# Tuning a minibinder against a Thermotoga hydrolase

The target is a Thermotoga hydrolase of HAD subfamily IIIA, or possibly one domain of it.

Target sequence: MKVERVERVEDIDFEGLLKEGYTCFFFDFDNTLVPWKESKLEESKRRLLIELAKKARVVVVSNGKPRKVDLPVMFIWRAGKPFSLKLWRFLKKEKIDPKRCVMIGDQIFTDVLTGKIFGFRVIKVEPISAKEFFGTKILRFFEKILEGKVR

The site is a largely hydrophobic surface that includes the target's Phe83, Trp88, Phe109, Leu113, Ile117, Phe118 and Phe142, along with positively charged Arg5, Arg89, Lys116 and Lys149. The binder is a 70-residue miniprotein that lays two helices across it.

Starting design: SEQEDVLGFLDFLLANSEMMDRAFEEVAEEIRAEGGPGAERQAEALLREFEEIKRVIRRERERLLRLLRQ

A model of the two together, with the target as the first chain:
Amino acid sequence: MKVERVERVEDIDFEGLLKEGYTCFFFDFDNTLVPWKESKLEESKRRLLIELAKKARVVVVSNGKPRKVDLPVMFIWRAGKPFSLKLWRFLKKEKIDPKRCVMIGDQIFTDVLTGKIFGFRVIKVEPISAKEFFGTKILRFFEKILEGKVR
Amino acid sequence: SEQEDVLGFLDFLLANSEMMDRAFEEVAEEIRAEGGPGAERQAEALLREFEEIKRVIRRERERLLRLLRQ
């Protein structure tokens, strides 16, 4: 199955997705909403997410360290994508149906995989600044998450 | 408990193993389709790593089940 692709977040037909019954939208942060390592969104993206958040649940899901971001939505930092225990806990706690969720991000190894693993609809965007290559071993990252939880 | 949460997460992953298989296969195909030097090696490495991840999931699930029975 081909991954759905658009160039930018602004190119996504969110009204169409809402009409199809999607109620929860997960966004990657770096290279999806801001250039890599930045924290300030363009006003057009910021406004778009604020307006979407009035109609649906909007959550930013990042493997990065917490940063202060002028965006009044929920953030899950250090999410551990693609095998995110934090995301799984969030879905359980909030009783969110994965079939009504969309994952939006620029990275195949983290964002696309996360969406596919959790059963979300996935929309891949082009990275804003530079492609981030996921060269880190997924296995070691997964083991690290488990080590902190089962000792 | 934390151990019960991790067990539940591992059960979730195993219950969705066909989805995970497809996800990794589709990502490997995306890597191959982009091409470039080493694309085939990267795709193969990803799939090998995924097979090891599946073994770790099963092993840790069994370990947690034994631990929680005590």

All structures and binding outcomes here come from computer prediction rather than measurement.

## 1. Q42A

The Q42A mutant is predicted to associate about as readily as the starting design, which remains the best design so far. Neither glutamine nor alanine at this spot on the binder's second helix keeps steady contact with the target, so there seems little to lose.

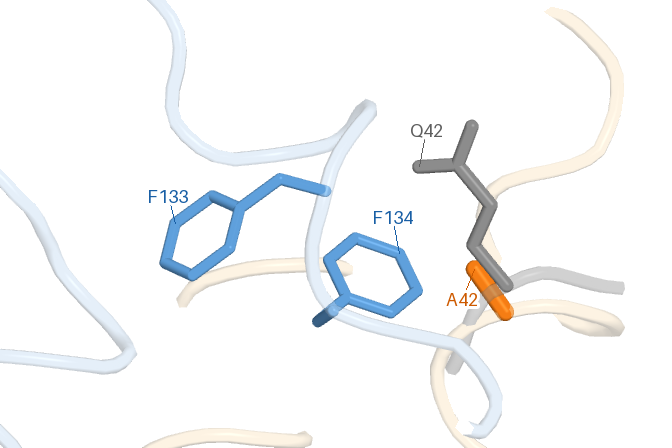
Q42A near target Phe133 and Phe134, with the old side chain gray, the new one orange and target residues blue. Here and below, any dashes link polar atoms that lie close in one sampled model; the text follows the consensus of the predictions, so the two can differ.

## 2. M19Q

With M19Q, predicted binding rises sharply, and this becomes the best design so far. Met19, on the binder's first helix, only grazes target Lys116, Ile117 and Gly119. Glutamine has similar reach but ends in an amide, which hydrogen-bonds to the backbone of target Ile117. Satisfying that backbone probably helps fix the helix in place.

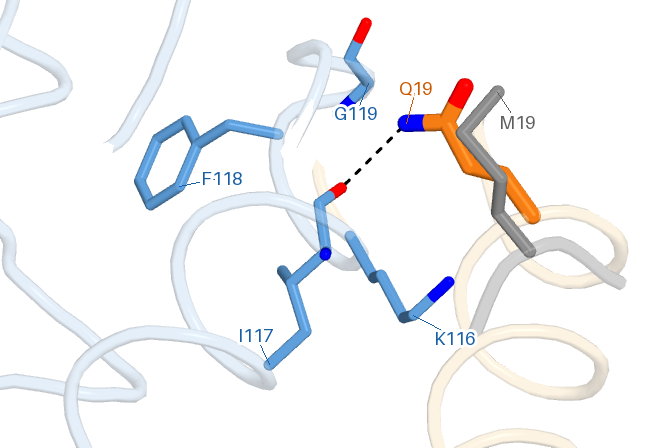
M19Q beside target Lys116, Ile117, Phe118 and Gly119.

## 3. L13M and E60I

Carrying L13M and E60I, the binder is expected to underperform the best design so far, so both are dropped. Binder position 13 still touches target Phe83 and Phe142, and position 60 still touches target Leu146. The contacts explain neither the loss nor which change causes it.

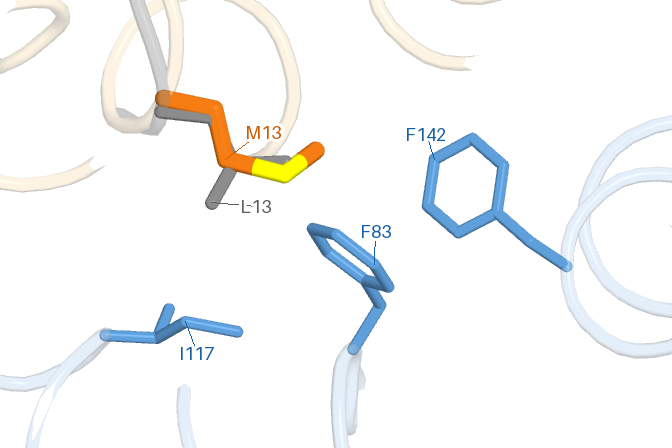
L13M with target Phe83, Ile117 and Phe142.

## 4. E30R

The E30R mutant is predicted to associate far less readily than the best design so far and is discarded. The binder's Glu30 forms a salt bridge with target Arg5 and a hydrogen bond to the backbone of target Val3. Arginine loses both and, though it touches target Ile108, brings positive charge close to Arg5. Repulsion probably compounds the loss, and the binder's Gln19 also gives up its hydrogen bond.

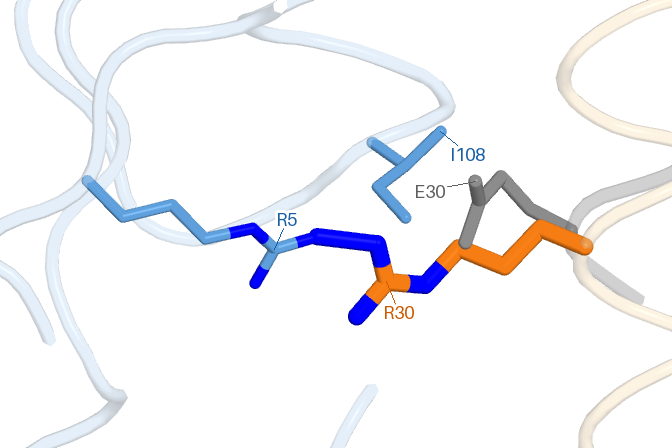
E30R near target Arg5 and Ile108, with the old binder laid onto the new pose.

## 5. R63T

Given R63T, modelled binding stays level, and the change is not kept. Late in the binder's second helix, both long arginine and short threonine rest against target Val150, suggesting that this contact asks little of the side chain.

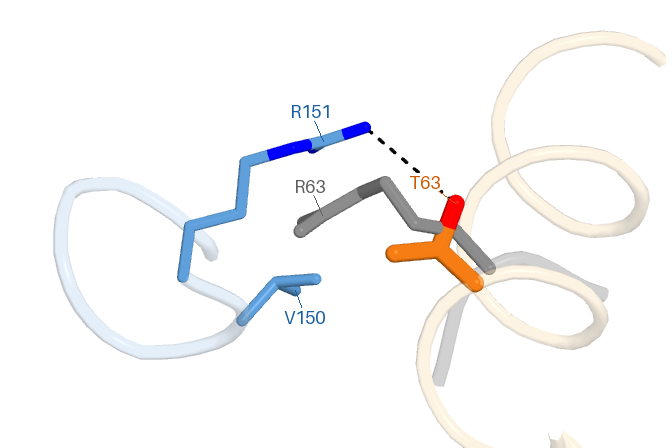
R63T beside target Val150 and Arg151.

## 6. E30D

With E30D, the binder is predicted to fall short of the best design so far, so its Glu30 stays. Aspartate keeps the negative charge but is one carbon shorter. It merely brushes target Lys2 and Val3, losing the backbone hydrogen bond and the salt bridge to target Arg5. Charge apparently needs enough reach to be useful.

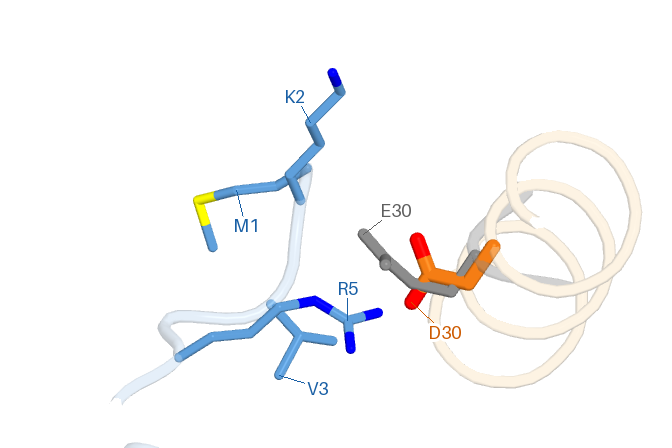
E30D with target Met1, Lys2, Val3 and Arg5.

## 7. F12W and L46F

The mutant with F12W and L46F is predicted to associate more readily and becomes the best design so far, retaining Gln19. The binder's Trp12 offers a broader ring to the same partners, target Trp88 and Phe118. On its second helix, Leu46 touches only target Phe109, whereas Phe46 also reaches target Leu113 and Ile138. Fuller hydrophobic packing is a plausible cause, though neither change is tested alone.

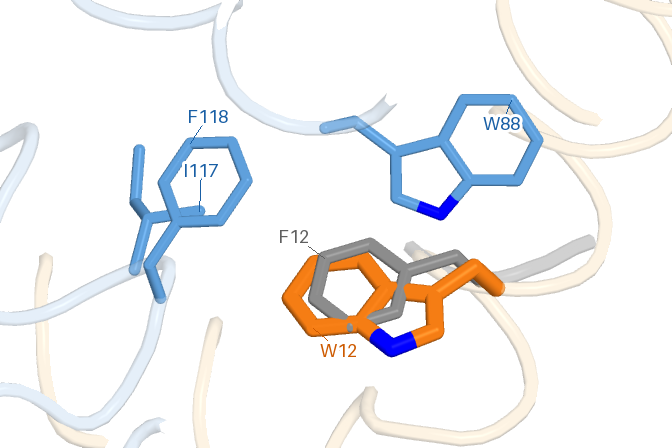
F12W beside target Trp88, Ile117 and Phe118.

## 8. A45E

Under A45E, computed binding holds steady, and the change is left behind. The binder's Ala45 has no lasting target contact, while glutamate forms a salt bridge with target Lys137. Exposed charge pairs often add little, because water already stabilizes both partners.

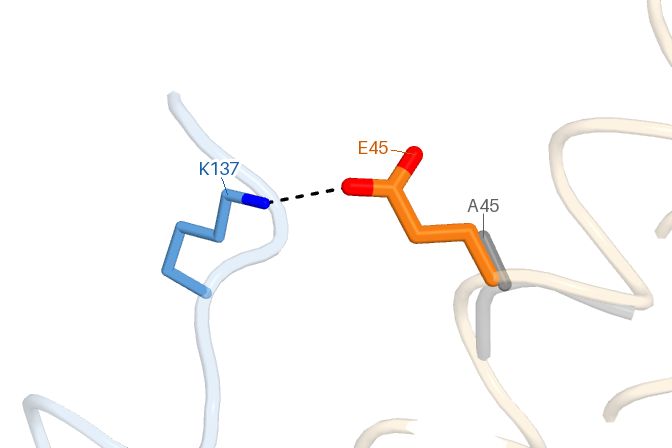
A45E near target Lys137.

## 9. A23Q

With A23Q, the binder is expected to fare far worse than the best design so far, so alanine stays. The binder's Ala23 nestles against target Lys116 and Ile117, but glutamine keeps only Lys116. One turn away, the binder's Gln19 loses its hydrogen bond, and its Met20 leaves target Phe83. The larger side chain probably nudges a closely seated helix out of position.

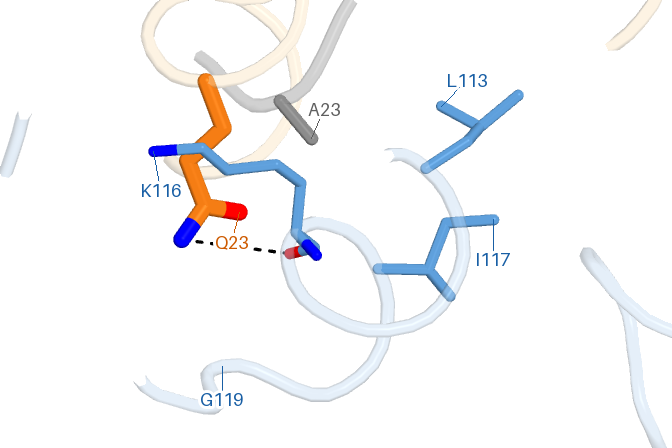
A23Q with target Leu113, Lys116, Ile117 and Gly119.

## 10. V6A

The V6A mutant is predicted to associate as readily as the best design so far and is not adopted. The binder's Val6 lies against target Lys149 and Val150, while alanine just skims target Leu85. The binder's Glu2 also loses its salt bridge to target Arg89, so this end of the helix appears forgiving.

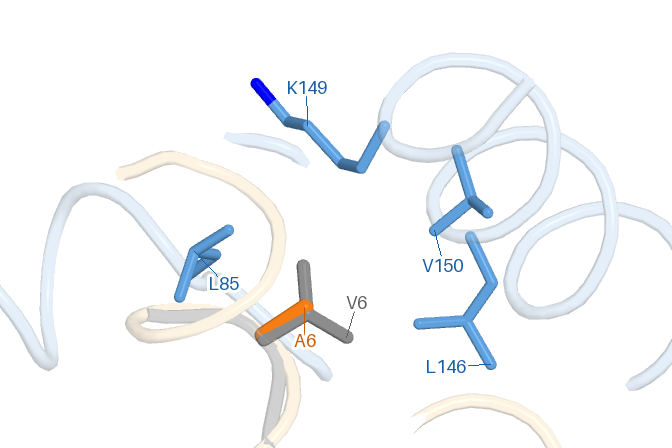
V6A among target Leu85, Leu146, Lys149 and Val150.

## 11. F9S and V27L

Given F9S and V27L, predicted binding drops steeply, and both are discarded. No reliable bound arrangement emerges, so only the old contacts can guide us. The binder's Phe9 spans target Phe83, Ser84, Leu85, Trp88 and Phe118, which small, polar serine could hardly cover. That is the likelier cause, but leucine might also crowd target Ile108 and Leu113, which the binder's Val27 touches.

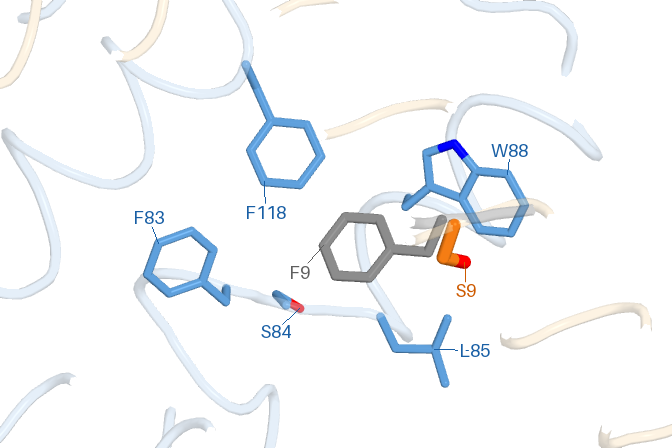
F9S with target Phe83, Ser84, Leu85, Trp88 and Phe118, with the mutant laid onto the earlier design's pose.

## 12. E30G and E60T

With E30G and E60T, the binder is predicted to underperform the best design so far, and neither is kept. The binder's Thr60 still meets target Leu146, but its Gly30 loses the links to target Val3 and Arg5. This fits the earlier results at position 30, although E60T may contribute.

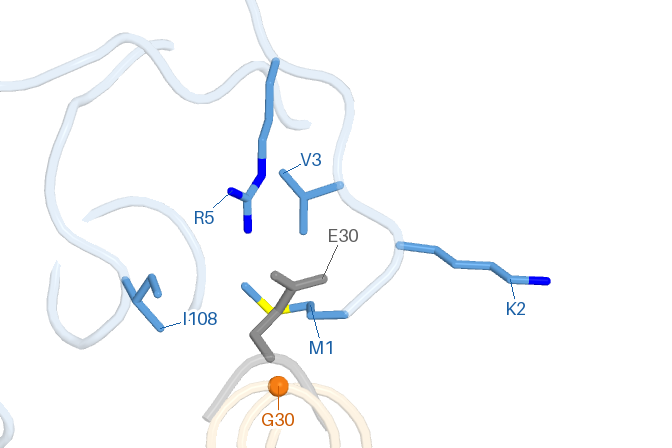
E30G near target Met1, Lys2, Val3, Arg5 and Ile108.

## 13. V27T and A45E

The mutant with V27T and A45E is expected to associate about as readily as the best design so far, which stands. Threonine, shaped like valine but more polar, keeps target Leu113 and loses Ile108. The binder's Glu45 makes no steady contact this time, suggesting that its earlier salt bridge is fragile.

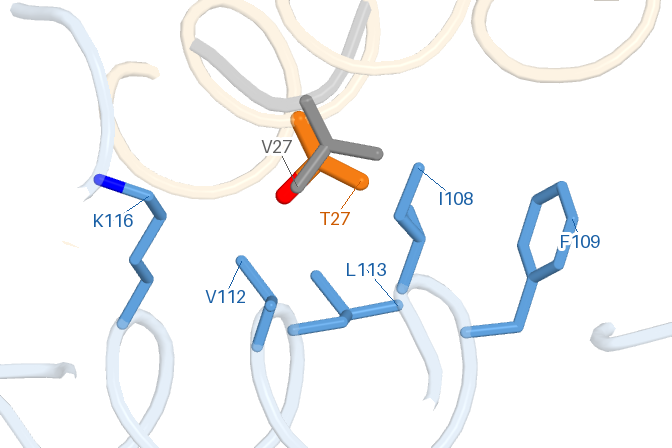
V27T with target Ile108, Phe109, Val112, Leu113 and Lys116.

## 14. Q19M

With Q19M, modelled binding falls, so the binder keeps Gln19. Restoring methionine preserves contact with target Gly119 but removes the hydrogen bond to target Ile117. This reversal supports the inference that the amide is what matters here.

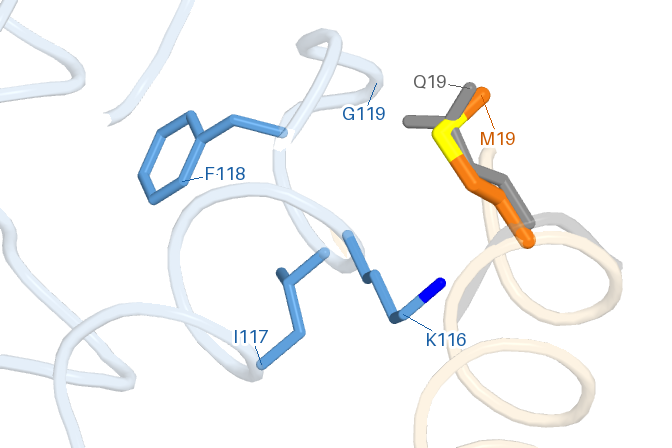
Q19M beside target Lys116, Ile117, Phe118 and Gly119.

## 15. R63E

Carrying R63E, the binder is predicted to perform like the best design so far, which is retained. In that design the binder's Arg63 has no steady contact, while glutamate touches target Val150. With positive, neutral and negative residues all tolerated, charge seems unimportant here.

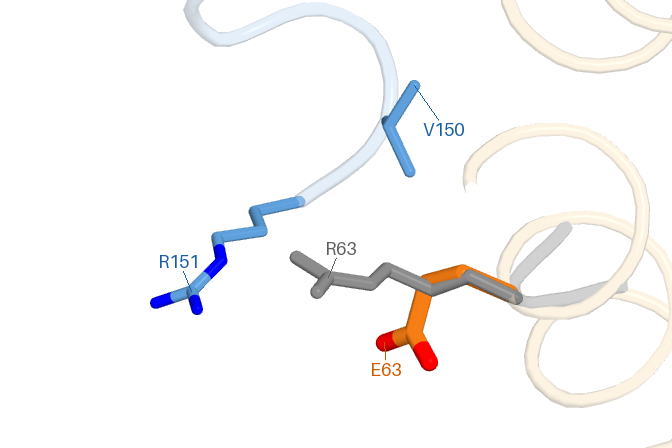
R63E beside target Val150 and Arg151.

## 16. M20L

The M20L mutant is predicted to associate as readily as the best design so far and is set aside. Leucine keeps methionine's contact with target Phe83 and adds target Ile117, while the binder's Val27 loses target Ile108. Either hydrophobic side chain appears adequate.

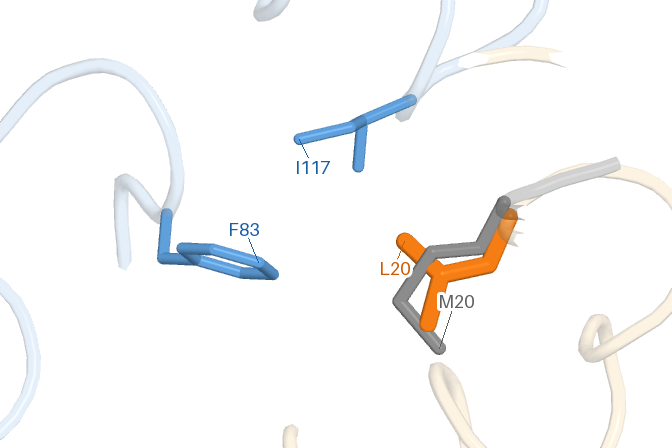
M20L with target Phe83 and Ile117.

## 17. G8P and F9Y

Given G8P and F9Y, computed binding drops, and both are rejected. The binder's Pro8 sits more fully against target Trp88 than glycine does, but proline tends to disrupt helices. Its Tyr9 hydrogen-bonds to the backbone of target Phe83 and keeps target Leu85 and Trp88, yet stops packing against Phe83, Ser84 and Phe118. Either helix strain or poorer packing could be responsible.

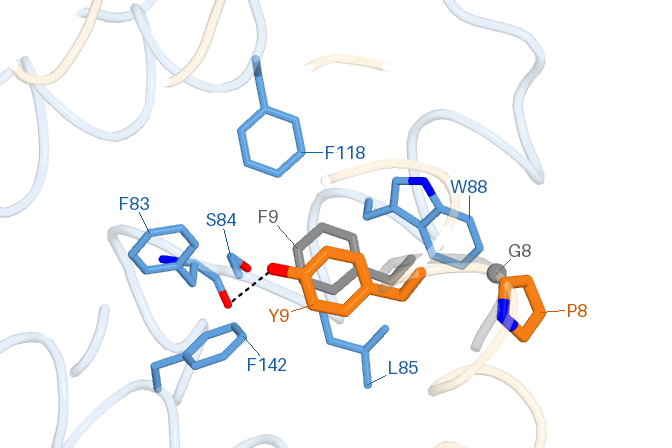
F9Y and G8P with target Phe83, Ser84, Leu85, Trp88, Phe118 and Phe142.

## 18. E2D

With E2D, the binder is expected to match the best design so far, and the change is not kept. The binder's Glu2 pairs with target Arg89 and Lys149, while aspartate reaches only Arg89. The second salt bridge seems dispensable, perhaps because helix ends are mobile.

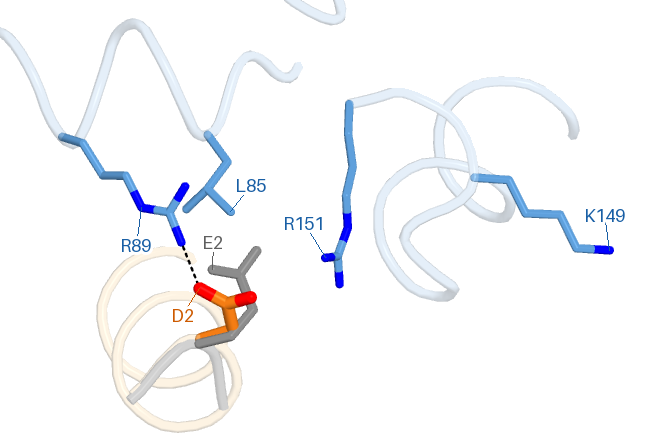
E2D near target Leu85, Arg89, Lys149 and Arg151.

## 19. E52Q

The E52Q mutant is predicted to associate as readily as the best design so far and is not adopted. Both side chains lie against target Leu139 from the binder's second helix, a contact that probably depends on their shared carbon stem rather than charge.

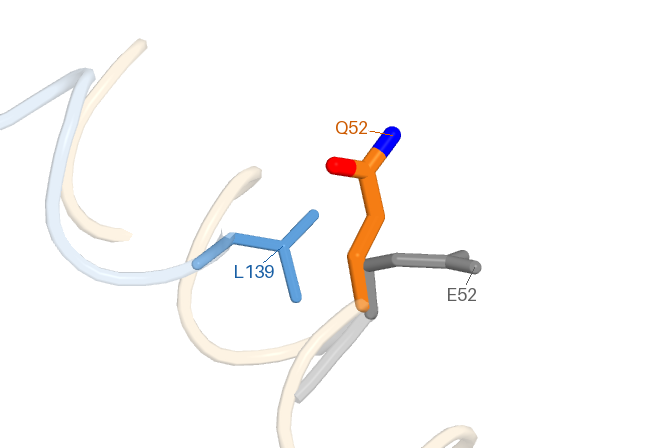
E52Q beside target Leu139.

## What this target wants

The best design overall comes from mutant 7 and carries M19Q, F12W and L46F. It is predicted to bind far better than the starting design, with a confidently modelled interface.

Final design: SEQEDVLGFLDWLLANSEQMDRAFEEVAEEIRAEGGPGAERQAEAFLREFEEIKRVIRRERERLLRLLRQ

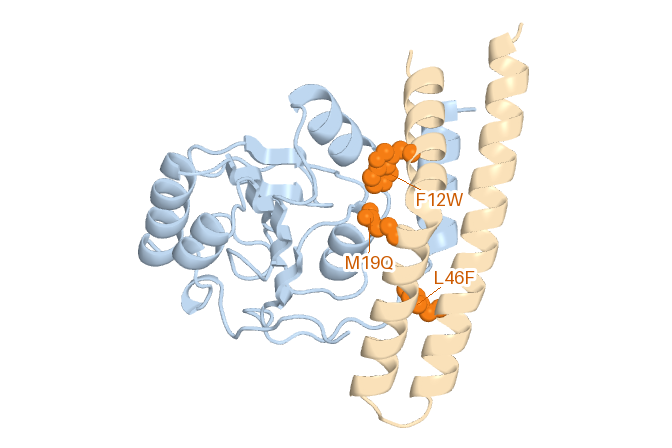
The final complex, with the target pale blue, the binder pale orange and side chains that differ from the start as orange spheres.

The predictions favor broad hydrophobic coverage. Binder Phe9 and Trp12 cover target Trp88 and Phe118, and binder Phe46 meets target Phe109, Leu113 and Ile138, though the evidence for all three comes from paired changes. Binder Phe24 and Ile53 also lie against target Phe83 but are never varied.

The clearest predicted preferences are glutamine at binder position 19 for the backbone of target Ile117, small alanine at 23 where the helix sits close, and glutamate at 30 to reach target Val3 and Arg5. Binder positions 2, 6, 20, 42, 45, 52 and 63 tolerate the changes tried.

The predictions argue against bulk at binder position 23, against a short or positive side chain at 30 and, less certainly, against a polar group at 9 or proline at 8. They favor polar contacts that fit precisely, since a new salt bridge or hydrogen bond does not by itself guarantee a gain.